The starting design is a 67-residue minibinder modelled against a SAF domain-containing protein from Gordonia. Every structure and effect described here comes from computation, not measurement.

Target sequence: MVGAGVLTVIDNRTPTSPTALVAARDLKPGEIVTADDVRVAPVPHDLMPDDPPDVNAIAGRHVTGPIHAGEIITRHRLLDPRLPAEMTGDDQARLVPVRPADESSTAFIRPGDTVDLLTENGDVLARDATVALSPQTDGSGRPGPVLVALPAAAAHRVASAGLREQITFVLH

Starting binder: MKYYPFSKEYLEVNLRLIRKYIPPKYSEDDIEYLNNFLRSFFYYGGGDVTEEEIKKELLEILEEAAQ

Computed backbone of the complex, before any changes:
């Protein structure tokens, strides 16, 4: 048995094919990528992205534009984890989802806009929140969450208020 | 022990803590929102976190929401 084991080890030294992560299904802008949304696939060498991500580099990041099933996933298709600090100048800033009251409240909001977040009663939850992603609607009338950059304390208030009541965006 | 916010391990801890502490008046949509909120909050806040840090933030959010 020892001789057979040695020959098997020698044969296992062949070079491995390059692999990359591909989308296992269609992904919409604003979705959070999970490990189940991707699969490892062999790709031609000349199609390999620079610095290809692994699952740990992409799971949990938000998709910035539509990704079709089978597409190679690159880092630029996902929000950069440094984005909140870059948008706010605050190293403690967070990027967090905010559920809008309805589609009309988000109709004019684009990435890069500055908004105030208010309660239904008009109380200010946060001023000068920067929009990182605004959801596209699917025509159902139910908007997806808006991703905003906020200081950590303001993000906390927004989460608590969002469980109690609807949140309104006011564009600057 | 520290968790990467978008690992399977974090997801299991996150949902277990949310379901354990969330009052029954909240919907499955609220659970999903809190799950995504905490994942994003910690991921963009500098990375790996302990279960105690997740629990602390969750309980503070729920306590304030109950006021």
């Amino acid at each position: 048995m020892v001789g057979a084991g040695v020959l098997t080890v020698i044969d296992n030294r062949t070079p491995t094919s390059p692999t990359a992560l591909v989308a296992a299904r269609d992904l919409k802008p604003g979705e959070i990528v999970t490990a189940d949304d991707v699969r490892v696939a062999p790709v031609p060498h000349d199609l390999m992205p620079d610095d290809p991500p692994d699952v740990n580099a992409i799971a949990g990041r938000h998709v910035t534009g539509p990704i079709h099933a089978g597409e190679i996933i690159t880092r630029h298709r996902l929000l950069d984890p440094r984005l909140p600090a870059e948008m706010t100048g605050d190293d403690q800033a967070r990027l967090v989802p905010v559920r809008p009251a309805d589609e009309s409240s988000t109709a004019f909001i684009r990435p890069g806009d500055t908004v105030d977040l208010l309660t239904e009663n008009g109380d200010v939850l946060a001023r000068d929140a920067t929009v990182a992603l605004s959801p596209q609607t699917d025509g159902s009338g139910r908007p997806g969450p808006v991703l905003v950059a906020l200081p950590a304390a303001a993000a906390h208030r927004v989460a608590s208020a969002g469980l109690r009541e609807q949140i309104t965006f006011v564009l600057h | 022990m520290k968790y990467y916010p978008f690992s399977k391990e974090y997801l299991e801890v996150n949902l277990r803590l949310i379901r354990k502490y969330i009052p029954p008046k909240y919907s499955e949509d609220d659970i999903e929102y809190l799950n995504n909120f905490l994942r994003s909050f910690f991921y963009y806040g500098g990375g790996d976190v302990t279960e105690e840090e997740i629990k602390k933030e969750l309980l503070e959010i729920l306590e304030e929401a109950a006021q």

The binder's second helix lays Tyr33, Phe37, Ser40 and Phe41 along the target strand running from Arg94 to Pro97. Its third helix meets the target's helical surface around His156, Ser160 and Leu163, and loop residues add further contacts. Each trial makes one mutation in the template, the best design so far, and only improvements are carried forward.

## Trial 1: Position 33

What follows when Tyr33→Phe removes a hydroxyl from the binder's second helix?

Predicted binding is about the same. The ring still rests on target Pro97 and Arg99, losing its hydrogen bond to the Pro97 backbone but reaching Ala159 and Leu163. These contacts, and a new salt bridge from binder Asp29 to target Arg142, may offset the loss.

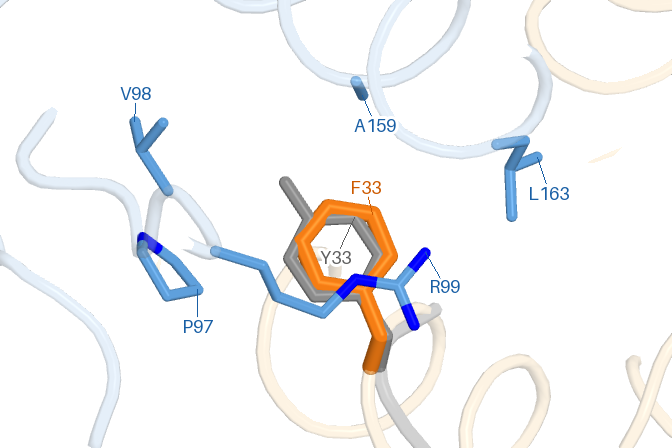
Tyr33→Phe, with the old side chain gray, the new one orange, and target residues including Pro97, Arg99 and Leu163 blue. Each close-up shows one of several predicted models, with close polar atoms joined by dashes; a bond that most other predictions lack is treated as absent in the text.

## Trial 2: Position 33

How does a negative charge fare here, with Tyr33→Asp?

It is predicted to strengthen binding, and Asp33 joins the template. The tyrosine's hydrogen bond and packing give way to salt bridges with target Arg99 and Arg142. Binder Asp29 also pairs with Arg142, while binder Asp30 releases Arg99. These positively charged target loops appear to suit a carboxylate better than either aromatic ring.

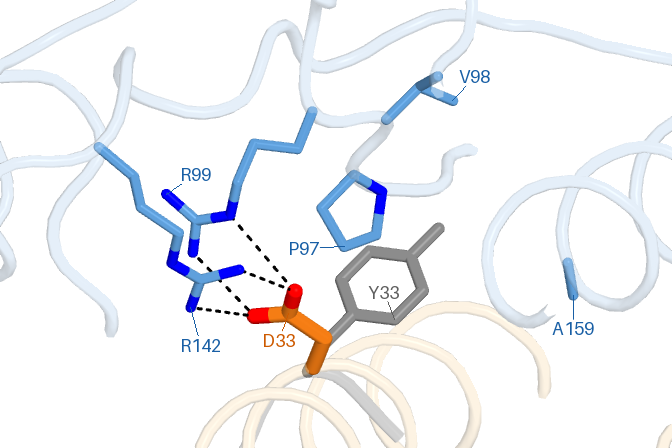
Tyr33→Asp beside target Pro97, Arg99 and Arg142.

## Trial 3: Position 26

What does Tyr26→Phe do in the loop before the binder's second helix?

It leaves predicted binding essentially unchanged. Either ring lies against target Leu163, which suggests that the hydroxyl adds little to this nonpolar contact.

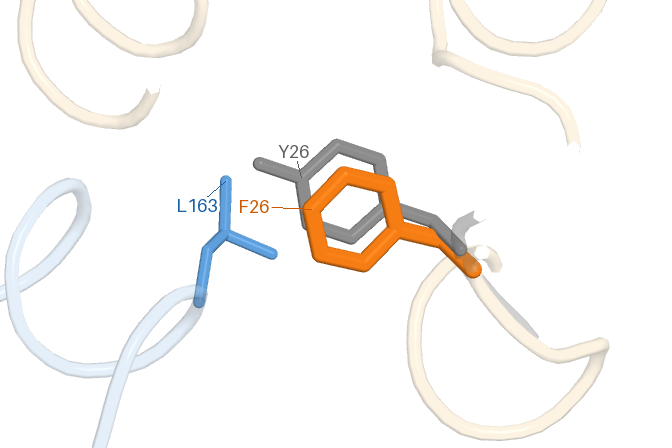
Tyr26→Phe beside target Leu163.

## Trial 4: Position 37

What happens with Phe37→Thr, in the binder's second helix?

The mutation is predicted to weaken binding greatly. Phenylalanine spans Val96 on the target strand and Ala155 and Ala159 on the target helix, whereas threonine reaches only Pro97. Binder Phe41 also loses its backbone hydrogen bond to target Arg94. A short, partly polar side chain probably leaves this hydrophobic space unfilled.

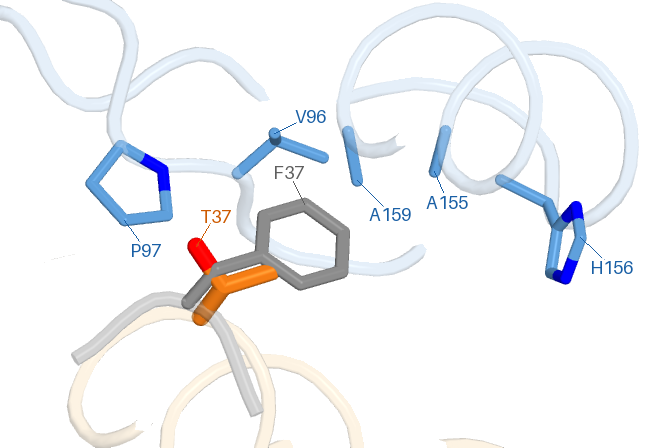
Phe37→Thr with target Val96, Pro97, Ala155 and Ala159.

## Trial 5: Position 45

How does the binder loop after the second helix respond to Gly45→Trp?

Much weaker binding is predicted. Like glycine, tryptophan only grazes target Arg94. Meanwhile binder Ser40 switches its hydrogen bond from the target's Leu95 backbone to His62, and binder Phe41 leaves target Val96. The loop may need glycine's small size or backbone freedom to seat its neighbours.

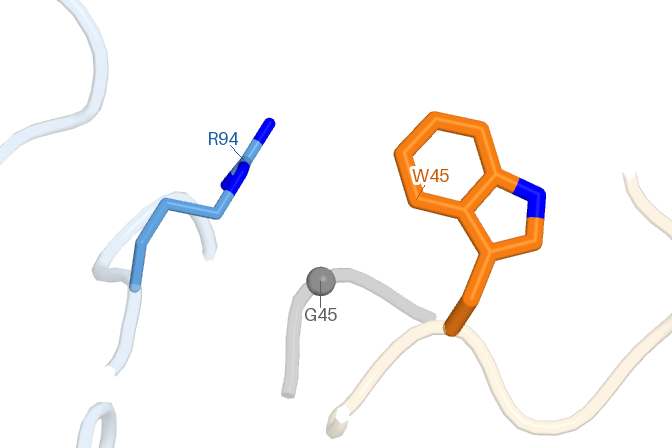
Gly45→Trp near target Arg94, with the old binder laid onto the new pose.

## Trial 6: Position 57

Does Glu57→Leu, in the binder's third helix, make a difference?

Hardly any is predicted. Glutamate hydrogen-bonds to target His156, while leucine makes no lasting contact with the target, so that bond seems dispensable.

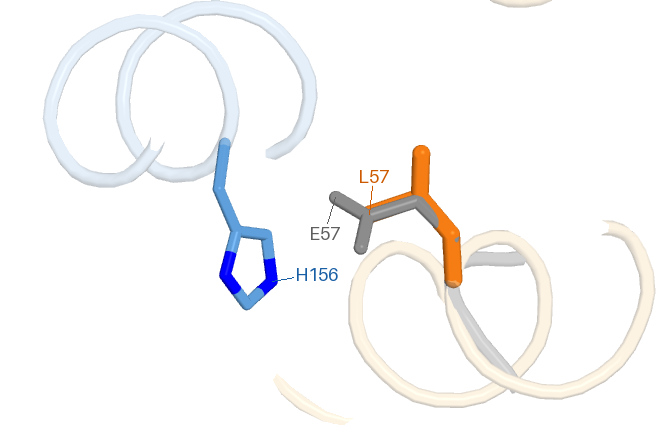
Glu57→Leu beside target His156.

## Trial 7: Position 61

What comes of putting a polar side chain on the third helix with Ile61→Gln?

This is predicted to weaken binding sharply. Isoleucine sits against target His156, Ala159 and Ser160. Glutamine hydrogen-bonds to His156 and Ser160 but gives up Ala159, and binder Phe41 loses target Val96 and Ala152. The new bonds probably cannot repay the lost packing and the cost of taking an amide out of water.

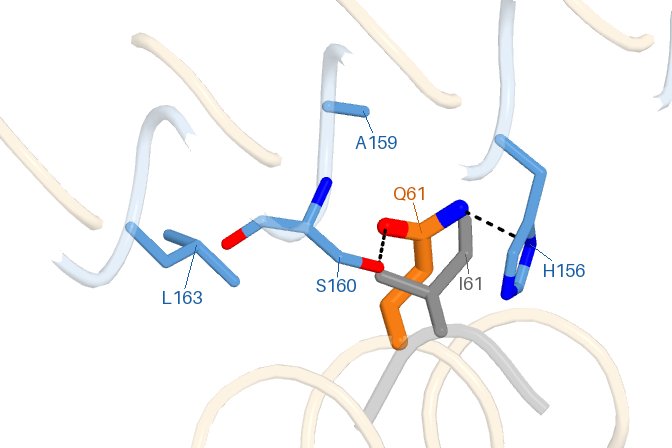
Ile61→Gln with target His156, Ala159 and Ser160.

## Trial 8: Position 57

What if Glu57→Arg reverses a charge on the binder?

Predicted binding holds steady. Arginine hydrogen-bonds to target His156 as glutamate does. With acidic, basic and nonpolar residues faring alike, this position looks permissive.

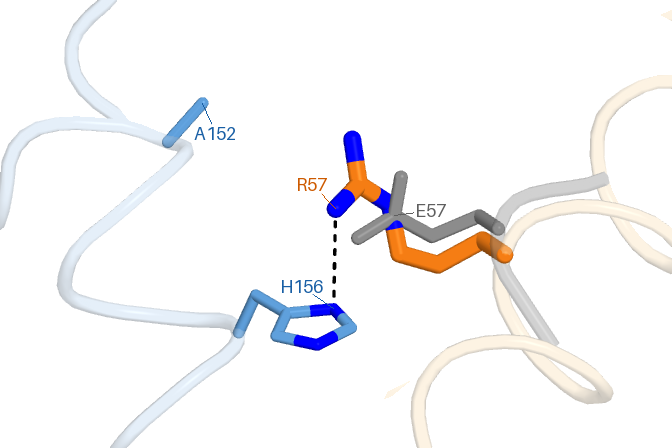
Glu57→Arg near target Ala152 and His156.

## Trial 9: Position 41

How does Phe41→Ile, a hydrophobic swap late in the second helix, turn out?

A large loss of binding is predicted. Phenylalanine contacts target Arg94, Val96, Ala152 and Ala155, and its backbone hydrogen-bonds to Arg94. Isoleucine keeps only the packing on Arg94, and binder Tyr44 parts from target His62. The site apparently needs the ring's reach as well as its nonpolar character.

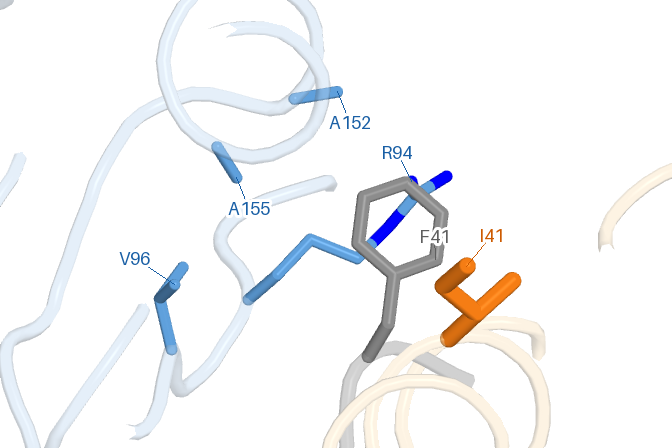
Phe41→Ile with target Arg94, Val96, Ala152 and Ala155.

## Trial 10: Position 40

What does the extra methyl group of Ser40→Thr do on the same helix?

It is predicted to weaken binding. Serine hydrogen-bonds to the backbone of target Leu95, while threonine loses that bond and instead presses against target His62, Leu95 and Pro97. The methyl may prevent the hydroxyl from lining up with the strand.

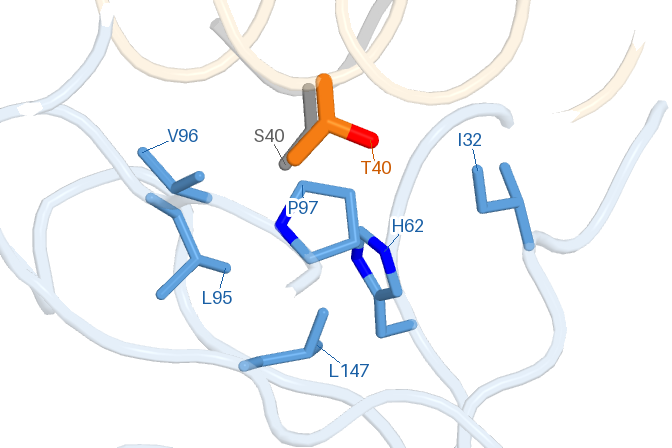
Ser40→Thr with target His62, Leu95 and Pro97.

## Trial 11: Position 6

What results from Phe6→Gly, in the loop near the binder's N terminus?

The mutation is predicted to strengthen binding, so the template takes Gly6. Phenylalanine lies on target Ile32, Ala59 and Gly60, whereas glycine merely brushes the latter two. Elsewhere, binder Tyr44 gains a hydrogen bond to the target's His62 backbone, and binder Phe37 regains target Pro97. Removing the ring may let the main binding surface settle more favorably.

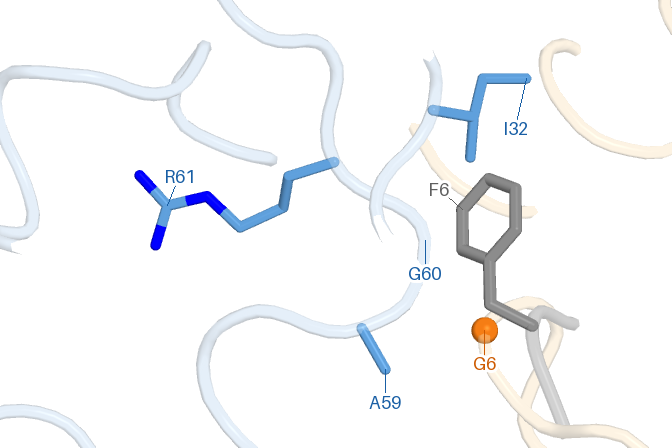
Phe6→Gly near target Ile32, Ala59 and Gly60.

## Trial 12: Position 61

Does moving a side-chain branch, as in Ile61→Leu, matter?

Yes, it is predicted to weaken binding. Leucine keeps isoleucine's contacts with target His156, Ala159 and Ser160 and adds packing on Ser160, so the local contacts do not explain the result. The cost may be indirect, since binder Asp33 loses target Arg142 and binder Phe41 loses target Val96.

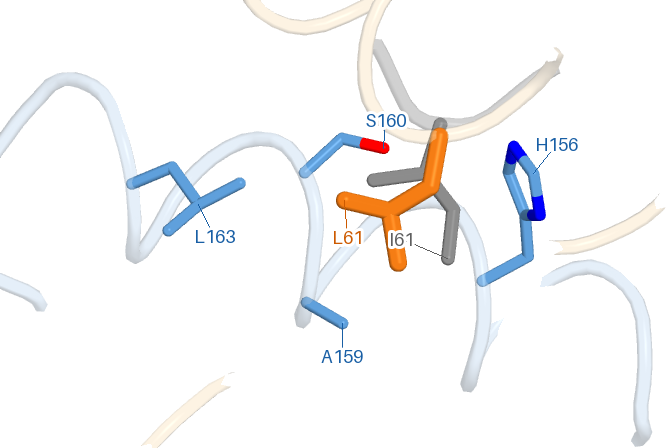
Ile61→Leu with target His156, Ala159 and Ser160.

## Trial 13: Position 4

How does Tyr4→Leu fare in the binder's N-terminal loop?

The prediction shows no real change. In the template, tyrosine hydrogen-bonds to the backbone of target Asn56 and Ala59, while leucine finds no stable partner. Those bonds seem to bring little net benefit.

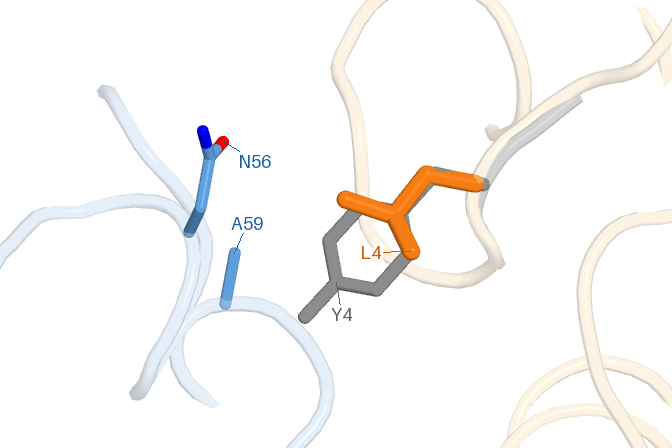
Tyr4→Leu near target Asn56 and Ala59.

## Trial 14: Position 37

What happens when Phe37→Met trades a ring for a flexible nonpolar chain?

Binding is predicted to weaken greatly. Methionine retains target Pro97 and Ala159 but misses Val96 and Ala155, and the salt bridge from binder Asp33 to target Arg142 disappears. A slender chain likely cannot cover the surface that a broad ring does.

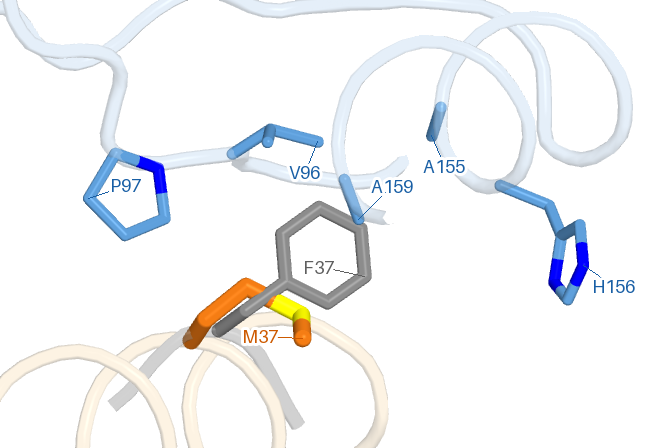
Phe37→Met with target Val96, Pro97, Ala155 and Ala159.

## Trial 15: Position 37

What about a compact, branched side chain, with Phe37→Val?

This too is predicted to weaken binding severely. Of the ring's target partners, valine keeps only Pro97, and binder Phe41 loses its backbone hydrogen bond to target Arg94. Since threonine, methionine and valine all lose target Val96 and Ala155, size and shape seem to matter beyond polarity.

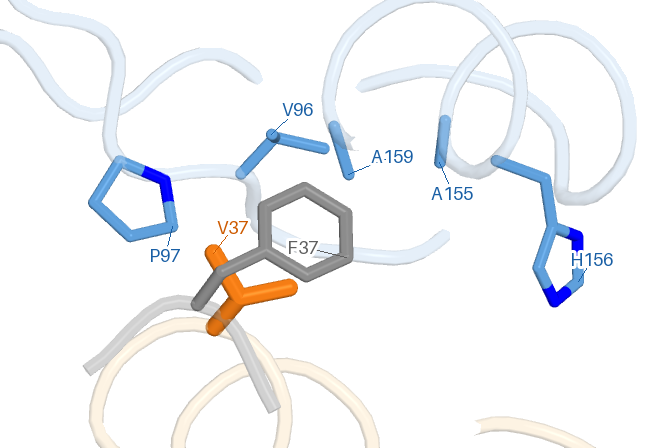
Phe37→Val with target Val96, Pro97, Ala155 and Ala159.

## Trial 16: Position 4

What is the effect of a smaller, polar ring, with Tyr4→His?

It is predicted to strengthen binding, and His4 enters the template. Histidine only skims target Asn56 and Ala59, giving up tyrosine's hydrogen bonds. Binder Gly45 gains a backbone-to-backbone hydrogen bond with target Pro81, although binder Asp33 now sits near the like charge of target Asp138. Leucine sheds tyrosine's bonds without benefit, so the gain may reflect a shift in overall fit; histidine's own contacts do not explain it.

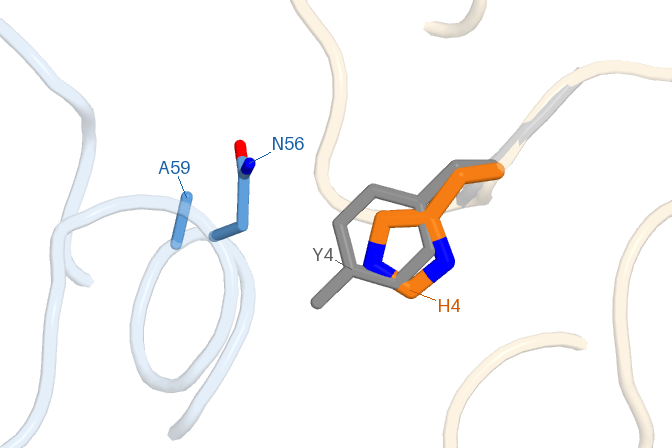
Tyr4→His near target Asn56 and Ala59.

## Trial 17: Position 41

What does adding a hydroxyl through Phe41→Tyr do?

Predicted binding stays level, and the template keeps phenylalanine. Tyrosine preserves the backbone hydrogen bond to target Arg94 and the packing on Arg94, Val96, Ala152 and Ala155. Set beside isoleucine, this points to the aromatic ring as the important feature.

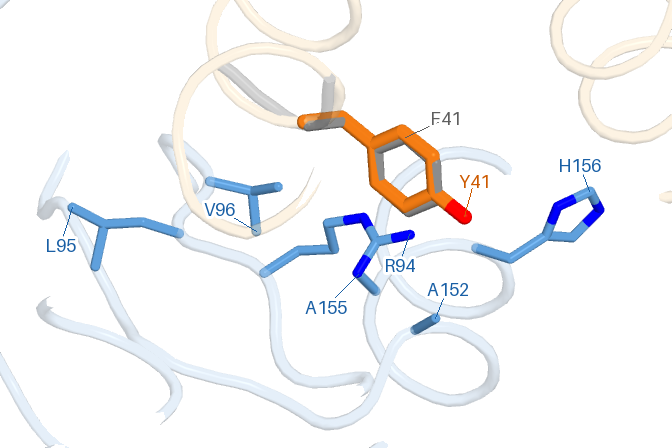
Phe41→Tyr with target Arg94, Val96, Ala152 and Ala155.

## Trial 18: Position 26

How does the binder fare when Tyr26→Met replaces a ring with a chain?

Weaker binding is predicted. Methionine still touches target Leu163, but the distant backbone bond between binder Gly45 and target Pro81 is lost. A rigid ring may steady the binder against Leu163 better, though the local contact alone does not show this.

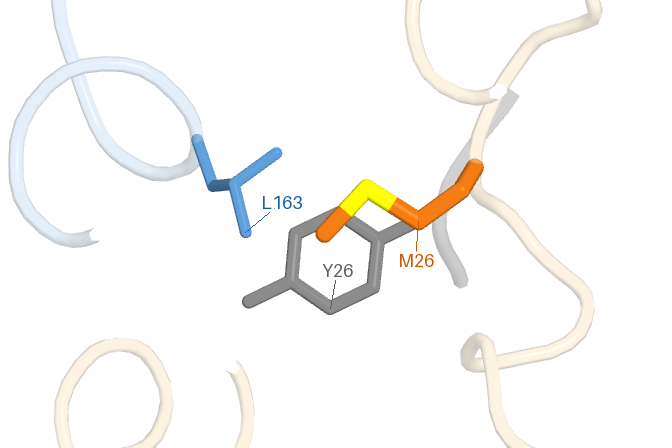
Tyr26→Met beside target Leu163.

## Trial 19: Position 26

What does a short amide do in the same loop, with Tyr26→Asn?

It is predicted to weaken binding drastically. The variant cannot be placed reliably on the target, so its contacts are unknown. A small polar group is plausibly a poor replacement for tyrosine against the hydrophobic target Leu163.

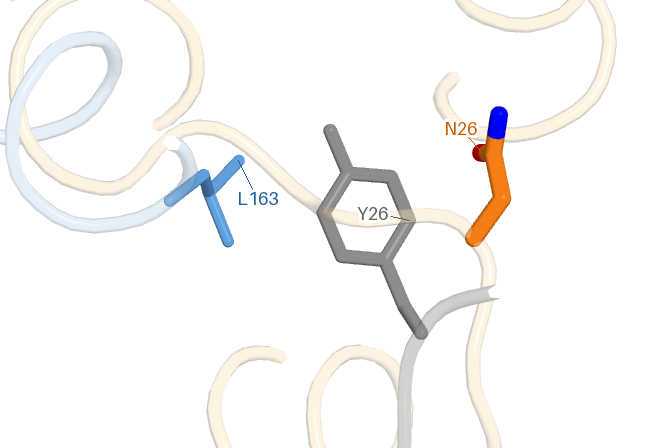
Tyr26→Asn near target Leu163, with the variant laid onto the template's pose.

## The final design

The best design carries Tyr33→Asp, Phe6→Gly and Tyr4→His, and is predicted to bind far more strongly than the start, with a confidently modelled interface.

Final binder: MKYHPGSKEYLEVNLRLIRKYIPPKYSEDDIEDLNNFLRSFFYYGGGDVTEEEIKKELLEILEEAAQ

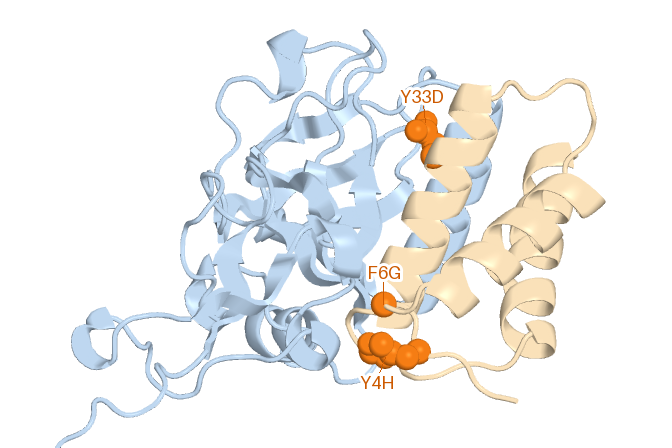
The final complex, with the target pale blue, the binder pale orange, and side chains that differ from the start as orange spheres.

## What this target wants

The predictions favor an aromatic core on the binder's second helix: phenylalanine at 37 and phenylalanine or tyrosine at 41, bridging target Val96 and the alanines of the adjacent target helix. Beside it, they favor aspartate at binder position 33 to meet target Arg99 and Arg142, and serine at 40 to bond with the target's Leu95 backbone. Isoleucine at binder position 61, an aromatic ring at 26 against target Leu163, and glycine at 45 complete the preferred surface.

Near the binder's N terminus, glycine at 6 and histidine at 4 are favored despite making little contact, while position 57 accepts either charge or none. The predictions argue against non-aromatic residues at binder positions 26, 37 and 41, added bulk at 40 or 45, and a polar or differently branched side chain at 61, even where the replacement makes new contacts.